Antibody mutations at an acidic site on a coactosin-like protein

How does an antibody grip a surface that mixes negative charge with oily patches? This site on coactosin-like protein isoform X1, from Bolinopsis microptera, sets glutamate-rich loops beside leucine-bearing helices. Covering leucines sheds water profitably, but burying carboxylates is costly unless they find new partners. Nothing here was made or tested; all structures and binding effects are predictions.

Target: MPKGVIVDEEAVMAGYADVRDDESETKFLMLTYQDENTKIGVSKSGADYSEVLTDLGGEEGESLRAYVYLRVVTGDEMSKRHKFVLLTWCGPSVPALKKAKMSLEKTLVKNLMRSFAVEIQASELEEMALDNIMDLVRKSGGANYGPGK

Starting antibody Fv: VH: DVQLQESGPSLVKPSQTLSLTCSVTGDSNTNTRWSWIRKFPGNRLEYMGYVLGNGNTGYNPSLKSRISITRDTSKNQYYLDLNSVTTEDTATYYCANRQFAYWGQGTLVTVSA VL: DIVLTQSPATLSVTPGNSVSLSCRASQSVSGLLHWYQQKSHESPRLLIKAASTLVSGIPSRFSGSGSGTDFTLSINSVETEDFGMYFCQQYLSIPRTFGGGTKLEIK

In silico complex, binder last:
């Protein structure tokens, strides 16, 4: 890579901590490539995951690359468990070179946002639907193996 | 502004391939989703499928074995081929892009012996 | 396939009055729903994207609301140019699907 991308580490770590805070209403943190693809920074955060789907399903989302850190709740009313998911969105119109760069650069993001139960890579909206995410989280909970799981 | 215009035969015989062209004018040079939609008699709309600027396609499963959508970037055109047509394929065919912000005028294709 | 059921099939209204058109999805579409208008001999025109976002150039008397499975298109103070067909369309799941339409006609 002729030039590396930098991560806005202060903003990302603040948003990550906010999503992990059980007392916070924030449920998601969305990062995008910024400054002509030289920076990965916070695009938005909030309580309503549907905002992410709306952005990704819009005209801009088809060419967008994004990382989303999401809090979900599993279990029943007697035994609620909070789980975290890392979602990597690479829009279906993203050129092959940018897709390849994202595959290499996601390690920078994962080195900052290290705690999650499941990683999901998606290029179609249906893969990002909450029902699909919950299915994958439940499957990962049933396969509790050594380090990493 | 982007303008889309469908062209092709208005009459196709059963078992033949329906082939349509969407010509794009206006110079928006963006990677975008190029879609075909059809409207049956009785006002039912069906999304048929798309091709992206990078060549990736997605098709309605009900048409998957019969449909092909392609693009010629040098001509600013994209194409619909629907194989093995029947009278049930009689419809007005539209092309559209930019998340359906731009639609062509539509072309009626009748499938009849 | 996600089925979109629009009601009523036909809605008769006197210009100046307000109306609401319903679109119900067979399963959640998470707000990923567009509304289109199609007048006689014209191509569809996008009115509302993502359930509630008004498209640039569309009059402010149009609005959209709802999420999940129940969506509404509202037209405040209907004008004579508003008569025609209205379709909803979901884009969460493949294939993308359209509703059967509501015809808005003069009373």
């Amino acid at each position: 890579m002729p030039k590396g991308v930098i991560v806005d580490e202060e903003a990302v770590m603040a948003g990550y901590a906010d999503v992990r805070d059980d007392e916070s209403e924030t449920k998601f943190l969305m990062l995008t490539y910024q400054d002509e693809n030289t920076k990965i920074g916070v695009s938005k955060s909030g309580a309503d995951y549907s905002e992410v789907l709306t952005d990704l399903g819009g005209e801009e989302g088809e060419s967008l690359r994004a990382y989303v850190y999401l809090r979900v709740v599993t279990g029943d009313e007697m035994s609620k468990r909070h789980k975290f998911v890392l979602l990597t969105w690479c829009g279906p119109s993203v050129p092959a070179l940018k897709k390849a760069k994202m595959s290499l650069e996601k390690t920078l993001v994962k080195n900052l946002m290290r705690s999650f139960a499941v990683e999901i890579q998606a290029s179609e909206l249906e893969e990002m639907a909450l029902d699909n995410i919950m299915d994958l989280v439940r499957k990962s909970g049933g396969a509790n193996y050594g380090p990493g799981k | 502004d982007v303008q889309l215009q469908e062209s092709g035969p208005s009459l196709v015989k059963p078992s033949q391939t329906l082939s349509l062209t969407c010509s794009v004018t206006g110079d928006s040079n963006t990677n975008t989703r190029w879609s075909w939609i059809r409207k049956f008699p009785g006002n039912r709309l069906e999304y048929m499928g798309y091709v992206l600027g990078n060549g990736n396609t997605g098709y309605n499963p009900s048409l998957k074995s019969r449909i092909s959508i392609t693009r010629d970037t040098s001509k600013n055109q994209y194409y619909l081929d629907l194989n093995s047509v029947t009278t049930e394929d009689t419809a007005t065919y539209y092309c559209a892009n930019r998340q359906f912000a731009y639609w062509g005028q539509g072309t009626l294709v009748t499938v009849s012996a | 396939d996600i089925v979109l059921t629009q009601s009523p099939a036909t809605l008769s209204v006197t210009p100046g009055n307000s109306v609401s058109l319903s679109c119900r999805a067979s399963q959640s579409v998470s707000g990923l729903l567009h509304w289109y208008q199609q007048k006689s001999h014209e191509s569809p025109r996008l009115l509302i994207k993502a359930a509630s976002t008004l498209v640039s150039g569309i009059p402010s008397r149009f609005s959209g609301s709802g999420s999940g499975t129940d969506f509404t298109l509202s037209i405040n103070s209907v004008e004579t140019e508003d008569f025609g067909m209205y379709f909803c369309q979901q884009y969460l799941s493949i294939p993308r699907t359209f509703g059967g339409g509501t015809k808005l006609e003069i009373k």

H: and L: mark the binder's heavy and light chains, and target residues have no prefix. Numbering is sequential along each chain. Each mutant is built on and compared with the working design, the best so far.

1. H:Leu52 in CDR-H2 rests against Pro92, whose backbone hydrogen-bonds to H:Asn54. Do H:Leu52Val and H:Asn54Gly help or hurt? They hurt predicted binding, and no reliable pose emerges. Valine has less reach and glycine has no side chain, so the hold on Pro92 may loosen.

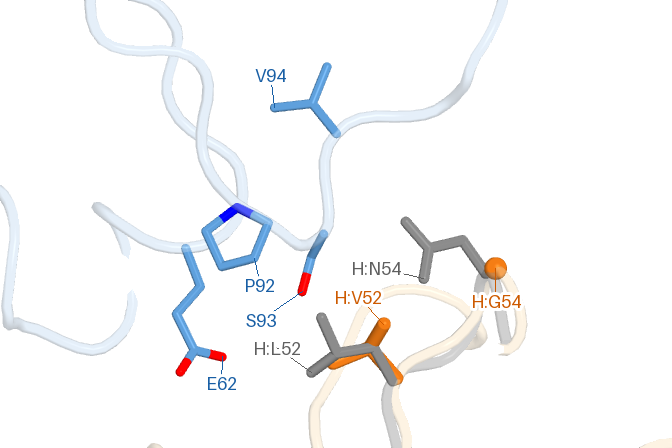
H:Leu52Val and H:Asn54Gly, overlaid on the earlier pose near Pro92 and Ser93, with old side chains gray, new ones orange and target residues blue. Only one of the repeated predictions is pictured each time, with dashes for its possible hydrogen bonds; the discussion ignores those that don't recur across predictions.

2. H:Asn56 in CDR-H2 grazes Pro92, and L:Ala50 in CDR-L2 grazes Thr54. Is H:Asn56Ser with L:Ala50Thr a gain-of-binding mutant? No, it is predicted to lose binding, and its placement is uncertain. Such light contacts do not explain the loss.

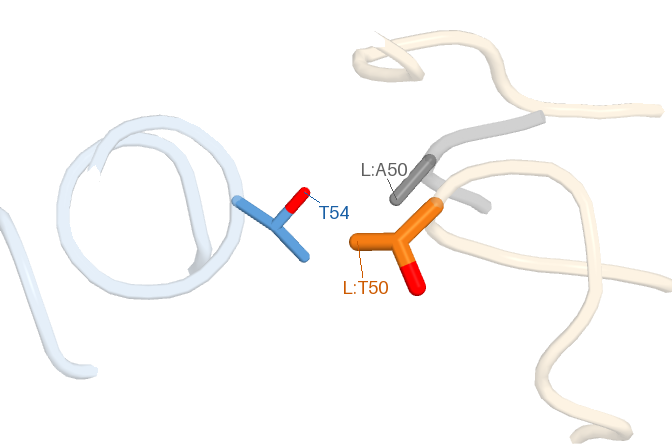
L:Ala50Thr beside Thr54.

3. How is binding affected by H:Asn54Asp and H:Arg98Ser, which replace the hydrogen-bond partner of Pro92 and a CDR-H3 residue brushing Glu59? Negatively, in the prediction, with no dependable pose. Aspartate lacks asparagine's hydrogen-bond donor, and both mutations make the binder more negative, which may suit this acidic site poorly.

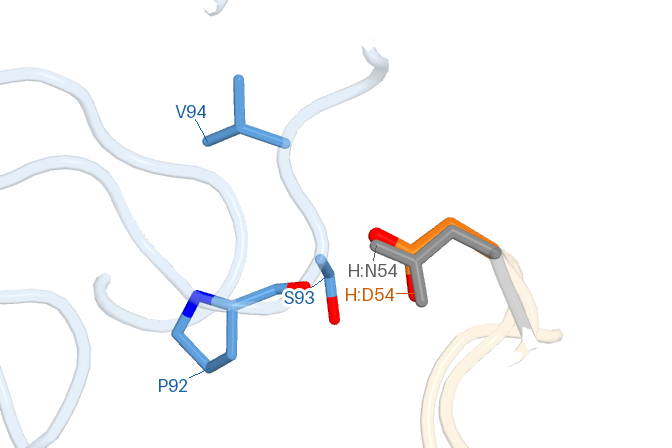
H:Asn54Asp, overlaid on the earlier pose near Pro92, Ser93 and Val94.

4. H:Leu52 lies against Pro92, and L:Leu92 in CDR-L3 against Leu125 and Ala129. True or false: H:Leu52Tyr with L:Leu92Val favors binding? False; it is expected to disfavor binding, and its docking is unresolved. Tyrosine may be too bulky, or valine too short to cover the nonpolar patch.

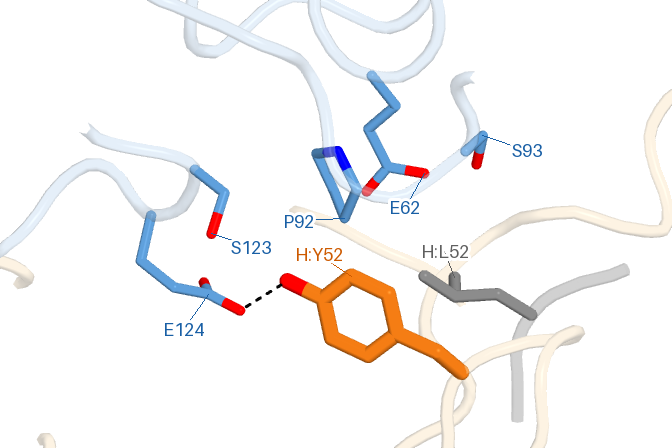
H:Leu52Tyr near Glu62, Pro92 and Glu124.

5. What is the verdict on H:Asn54Ser and H:Arg98Thr, again altering the contacts with Pro92 and Glu59? Unfavorable: weaker predicted binding and no trustworthy pose. Neither replacement is acidic, so losing asparagine's reach or arginine's charge may be harmful enough.

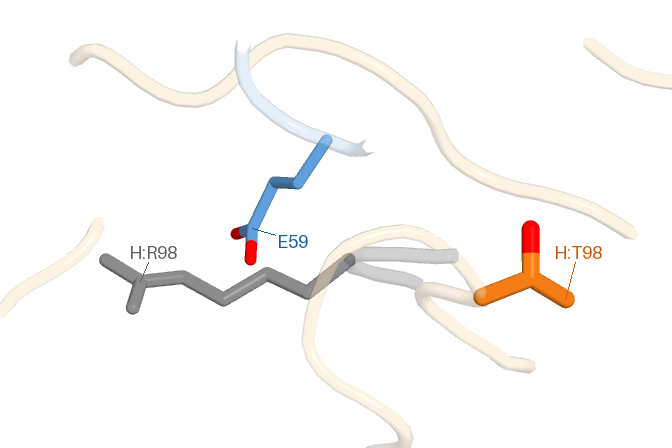
H:Arg98Thr, overlaid on the earlier pose beside Glu59.

6. H:Asn29 in CDR-H1 has no steady target contact, and L:Ser30 in CDR-L1 skims Ser50 and Leu53. Does binding go down after H:Asn29Ile and L:Ser30Tyr? No, predicted binding rises greatly, and this becomes the working design. L:Tyr30 packs against Leu53, Ala129 and Leu130 and hydrogen-bonds to the Leu130 backbone, though L:Ser93 loses its hydrogen bond to Glu126. Tyrosine's longer reach probably contributes, but H:Ile29, still without steady contact, could act indirectly.

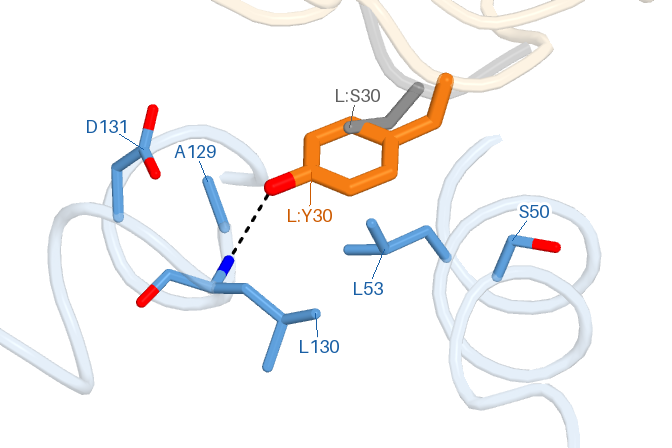
L:Ser30Tyr among Leu53, Ala129 and Leu130.

7. H:Thr32 in CDR-H1 just reaches Glu62, while L:Tyr30 covers Leu53, Ala129 and Leu130. Do H:Thr32Lys and L:Tyr30Met help or hurt? They hurt predicted binding badly, leaving no credible pose. Methionine is a poor substitute for a hydrogen-bonding hydroxyl, and lysine may not fit despite its complementary charge.

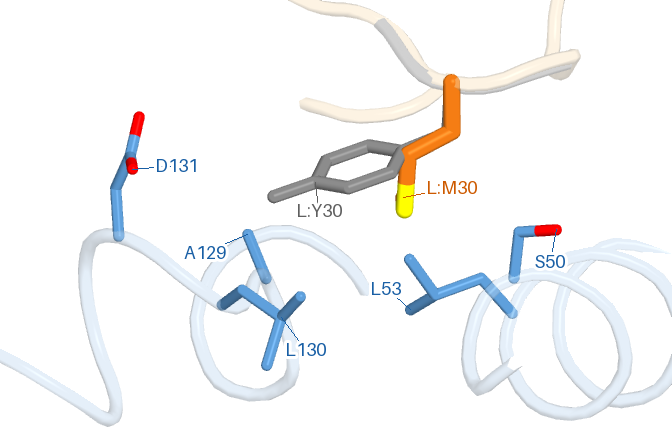
L:Tyr30Met, overlaid on the earlier pose near Leu53, Ala129 and Leu130.

8. L:Tyr30 hydrogen-bonds to Leu130, and L:Leu92 now adds a backbone-to-backbone bond with Glu126 to its packing. Do L:Tyr30Phe and L:Leu92Phe gain binding? No, the predicted loss is large and the pose unsettled. Phenylalanine lacks the hydroxyl at L:30 and may crowd Leu125 and Ala129 at L:92; either could be responsible.

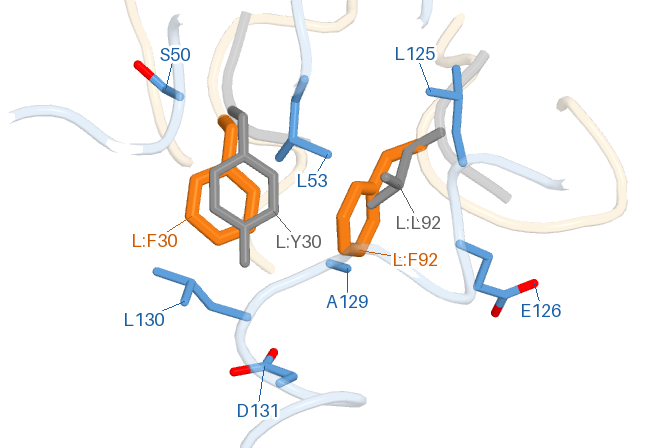
L:Tyr30Phe and L:Leu92Phe, overlaid on the earlier pose near Leu53, Leu125, Ala129 and Leu130.

9. H:Arg33 in CDR-H1 forms a salt bridge with Glu62. H:Arg98 now packs against Glu59 and Glu62 and hydrogen-bonds to the Gly58 and Glu59 backbone. How do H:Arg33Lys and H:Arg98Lys affect binding? Very negatively, by prediction. Both lysines touch Glu62, and H:Lys98 takes over the salt bridge, but the bonds to the loop backbone vanish, as does the one from H:Asn54 to Pro92. Charge is unchanged, so arginine's broad array of hydrogen-bond donors probably matters.

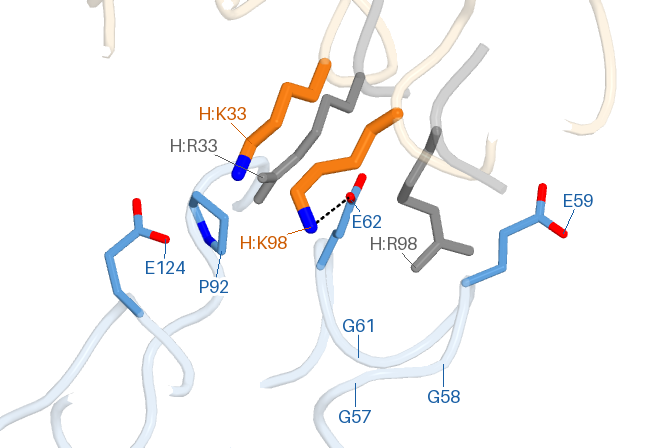
H:Arg33Lys and H:Arg98Lys near Gly58, Glu59 and Glu62.

10. H:Leu52 meets Pro92, and L:Leu92 meets Leu125, Ala129 and the Glu126 backbone. True or false: H:Leu52Ile with L:Leu92Pro favors binding? False; computed binding is far weaker, with no clear pose. Proline lacks a backbone NH and could distort CDR-L3, while isoleucine's different branching may fit Pro92 less well.

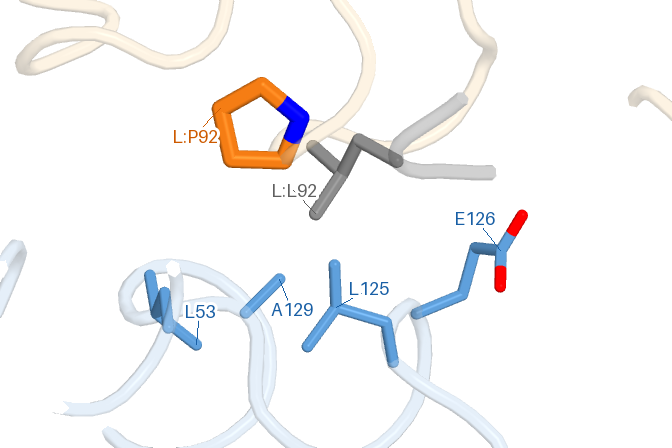
L:Leu92Pro near Leu125, Glu126 and Ala129.

11. What is the verdict on H:Leu52Tyr with L:Leu92His, replacing the same leucines against Pro92 and the Leu125 patch? Strongly unfavorable for predicted binding, and the binder cannot be placed reliably. Histidine puts a polar ring against nonpolar residues, but H:Leu52Tyr, shared with mutant 4, could account for both losses.

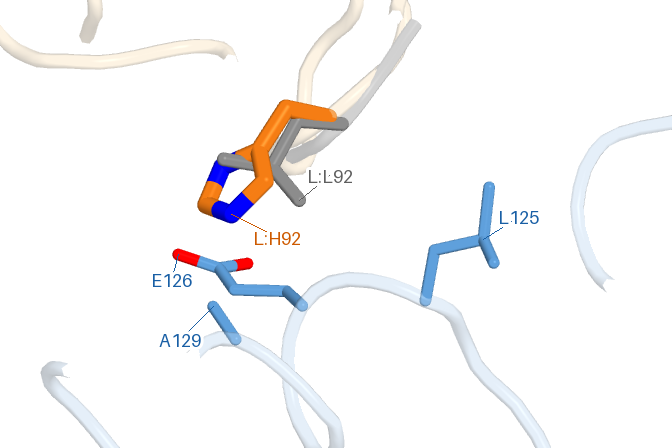
L:Leu92His, overlaid on the earlier pose near Leu125, Glu126 and Ala129.

12. L:Tyr30 sits against Leu53, Ala129 and Leu130, while L:Ile94 in CDR-L3 brushes Glu124 and Glu126. Does binding go down after L:Tyr30Glu and L:Ile94Glu? No, it is predicted to go up, and both enter the working design. L:Glu30 keeps the packing and the Leu130 hydrogen bond despite the like charge of nearby Asp131, suggesting that reach and a polar tip matter more than a ring. L:Glu94 makes no steady contact. Elsewhere, L:Ser93 regains its bond to Glu126 and L:Leu32 replaces L:Tyr91 against Leu125, while H:Tyr50 loses its bond to Glu124. These exchanges do not clearly explain the gain.

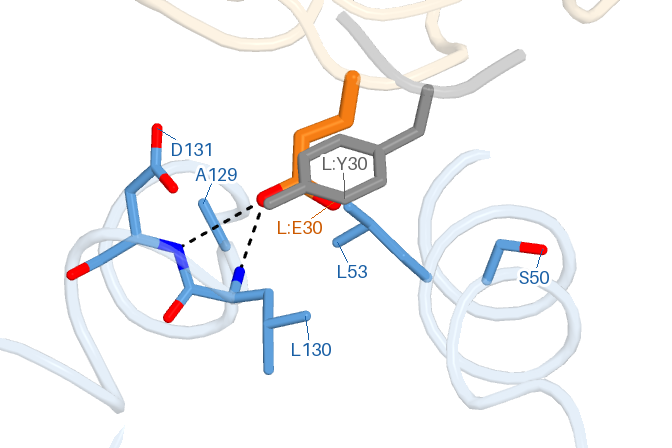
L:Tyr30Glu near Leu53, Leu130 and Asp131.

13. L:Glu30 bonds to Leu130 beside Asp131, and its neighbor L:Gly31 has no steady contact. Do L:Glu30Tyr and L:Gly31His help or hurt? Neither: predicted binding is about level, so the working design stands. Tyrosine hydrogen-bonds to the backbone of both Leu130 and Asp131, and histidine grazes Ser50 and Thr54. However, L:Leu32 leaves Leu53, L:Leu92 leaves Ala129, and L:Glu94 nears the like-charged Glu124. Gains and losses may cancel.

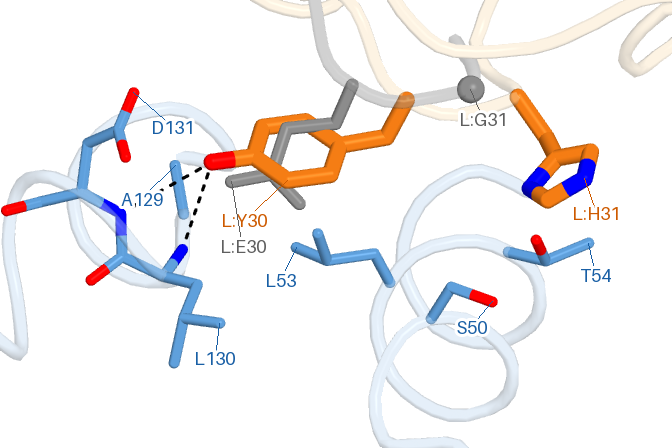
L:Glu30Tyr and L:Gly31His near Ser50, Thr54, Leu130 and Asp131.

14. H:Arg33 and H:Arg98 now both form salt bridges with Glu62, and H:Arg98 also bonds to the Gly57 and Gly58 backbone. Is H:Arg33His with H:Arg98Ser a gain-of-binding mutant? No, predicted binding falls steeply, without a convincing pose. Mostly neutral histidine and short serine probably leave the acidic loop short of partners.

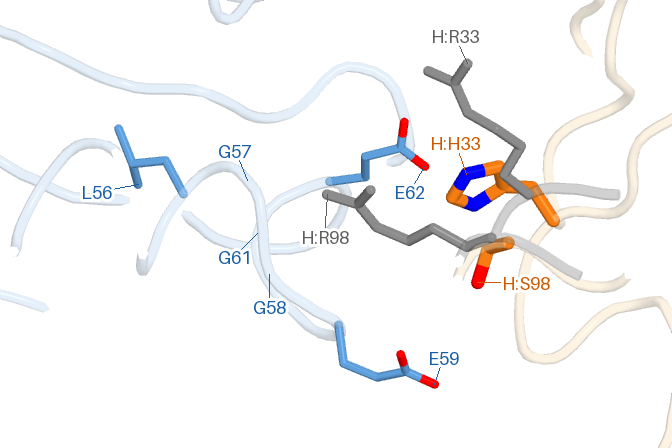
H:Arg33His and H:Arg98Ser, overlaid on the earlier pose near Gly57, Gly58 and Glu62.

15. Neither H:Trp34 in CDR-H1 nor L:Glu94 touches the target steadily. How do H:Trp34Asn and L:Glu94Ile affect binding? Positively, in the prediction, and both are kept. L:Ile94 grazes Glu124, and H:Asn34 makes no steady contact. H:Thr32 and the H:Arg33 backbone gain hydrogen bonds to Glu62, and the H:Thr32 backbone gains one to Ser93. Meanwhile H:Arg33 stops packing against Glu62, and H:Asn54 releases Pro92 and Ser93. CDR-H1 may have shifted, or removing a negative charge may help; the two effects cannot be separated.

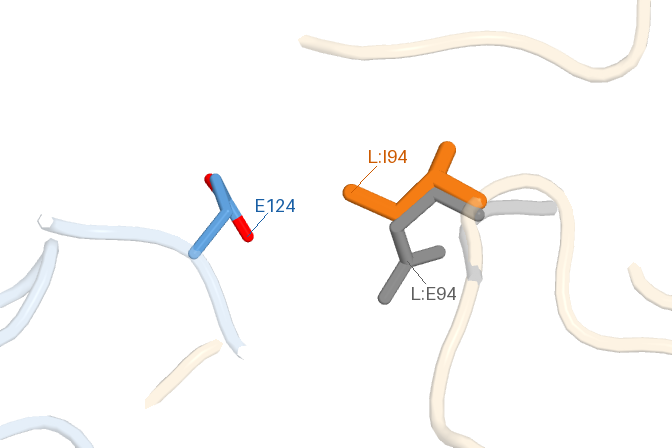
L:Glu94Ile beside Glu124.

Mutant 15 is the best overall, with a confidently modelled interface and far better predicted binding than the start. It carries H:Asn29Ile, H:Trp34Asn and L:Ser30Glu, with L:Ile94 restored.

Final design: VH: DVQLQESGPSLVKPSQTLSLTCSVTGDSITNTRNSWIRKFPGNRLEYMGYVLGNGNTGYNPSLKSRISITRDTSKNQYYLDLNSVTTEDTATYYCANRQFAYWGQGTLVTVSA VL: DIVLTQSPATLSVTPGNSVSLSCRASQSVEGLLHWYQQKSHESPRLLIKAASTLVSGIPSRFSGSGSGTDFTLSINSVETEDFGMYFCQQYLSIPRTFGGGTKLEIK

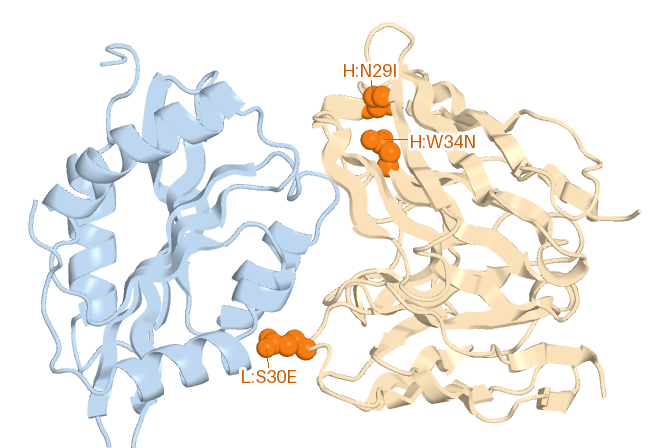
The whole final complex, with the target pale blue, the binder pale orange and side chains that differ from the start as orange spheres.

What does this target want? Because mutations came in pairs, each preference is an inference. At the acidic loops, the predictions favor arginine at H:33, pairing with Glu62 and Glu124, and at H:98, pairing with Glu60 and bonding to the Glu59 backbone. H:Thr32 and H:Gln99 add neutral hydrogen bonds to Glu62, and L:Ser93 adds one to Glu126.

On the nonpolar patches, they favor leucine at H:52 against Pro92, at L:32 against Leu53 and Leu125, and at L:92 against Leu125 and Ala129. At L:30 they favor a long side chain with a polar tip, glutamate or tyrosine, that covers Leu53, Ala129 and Leu130 while bonding to the Leu130 backbone.

The predictions argue against replacing the two arginines, even with lysines, against reshaping the leucines at H:52 and L:92, and against a purely nonpolar side chain at L:30.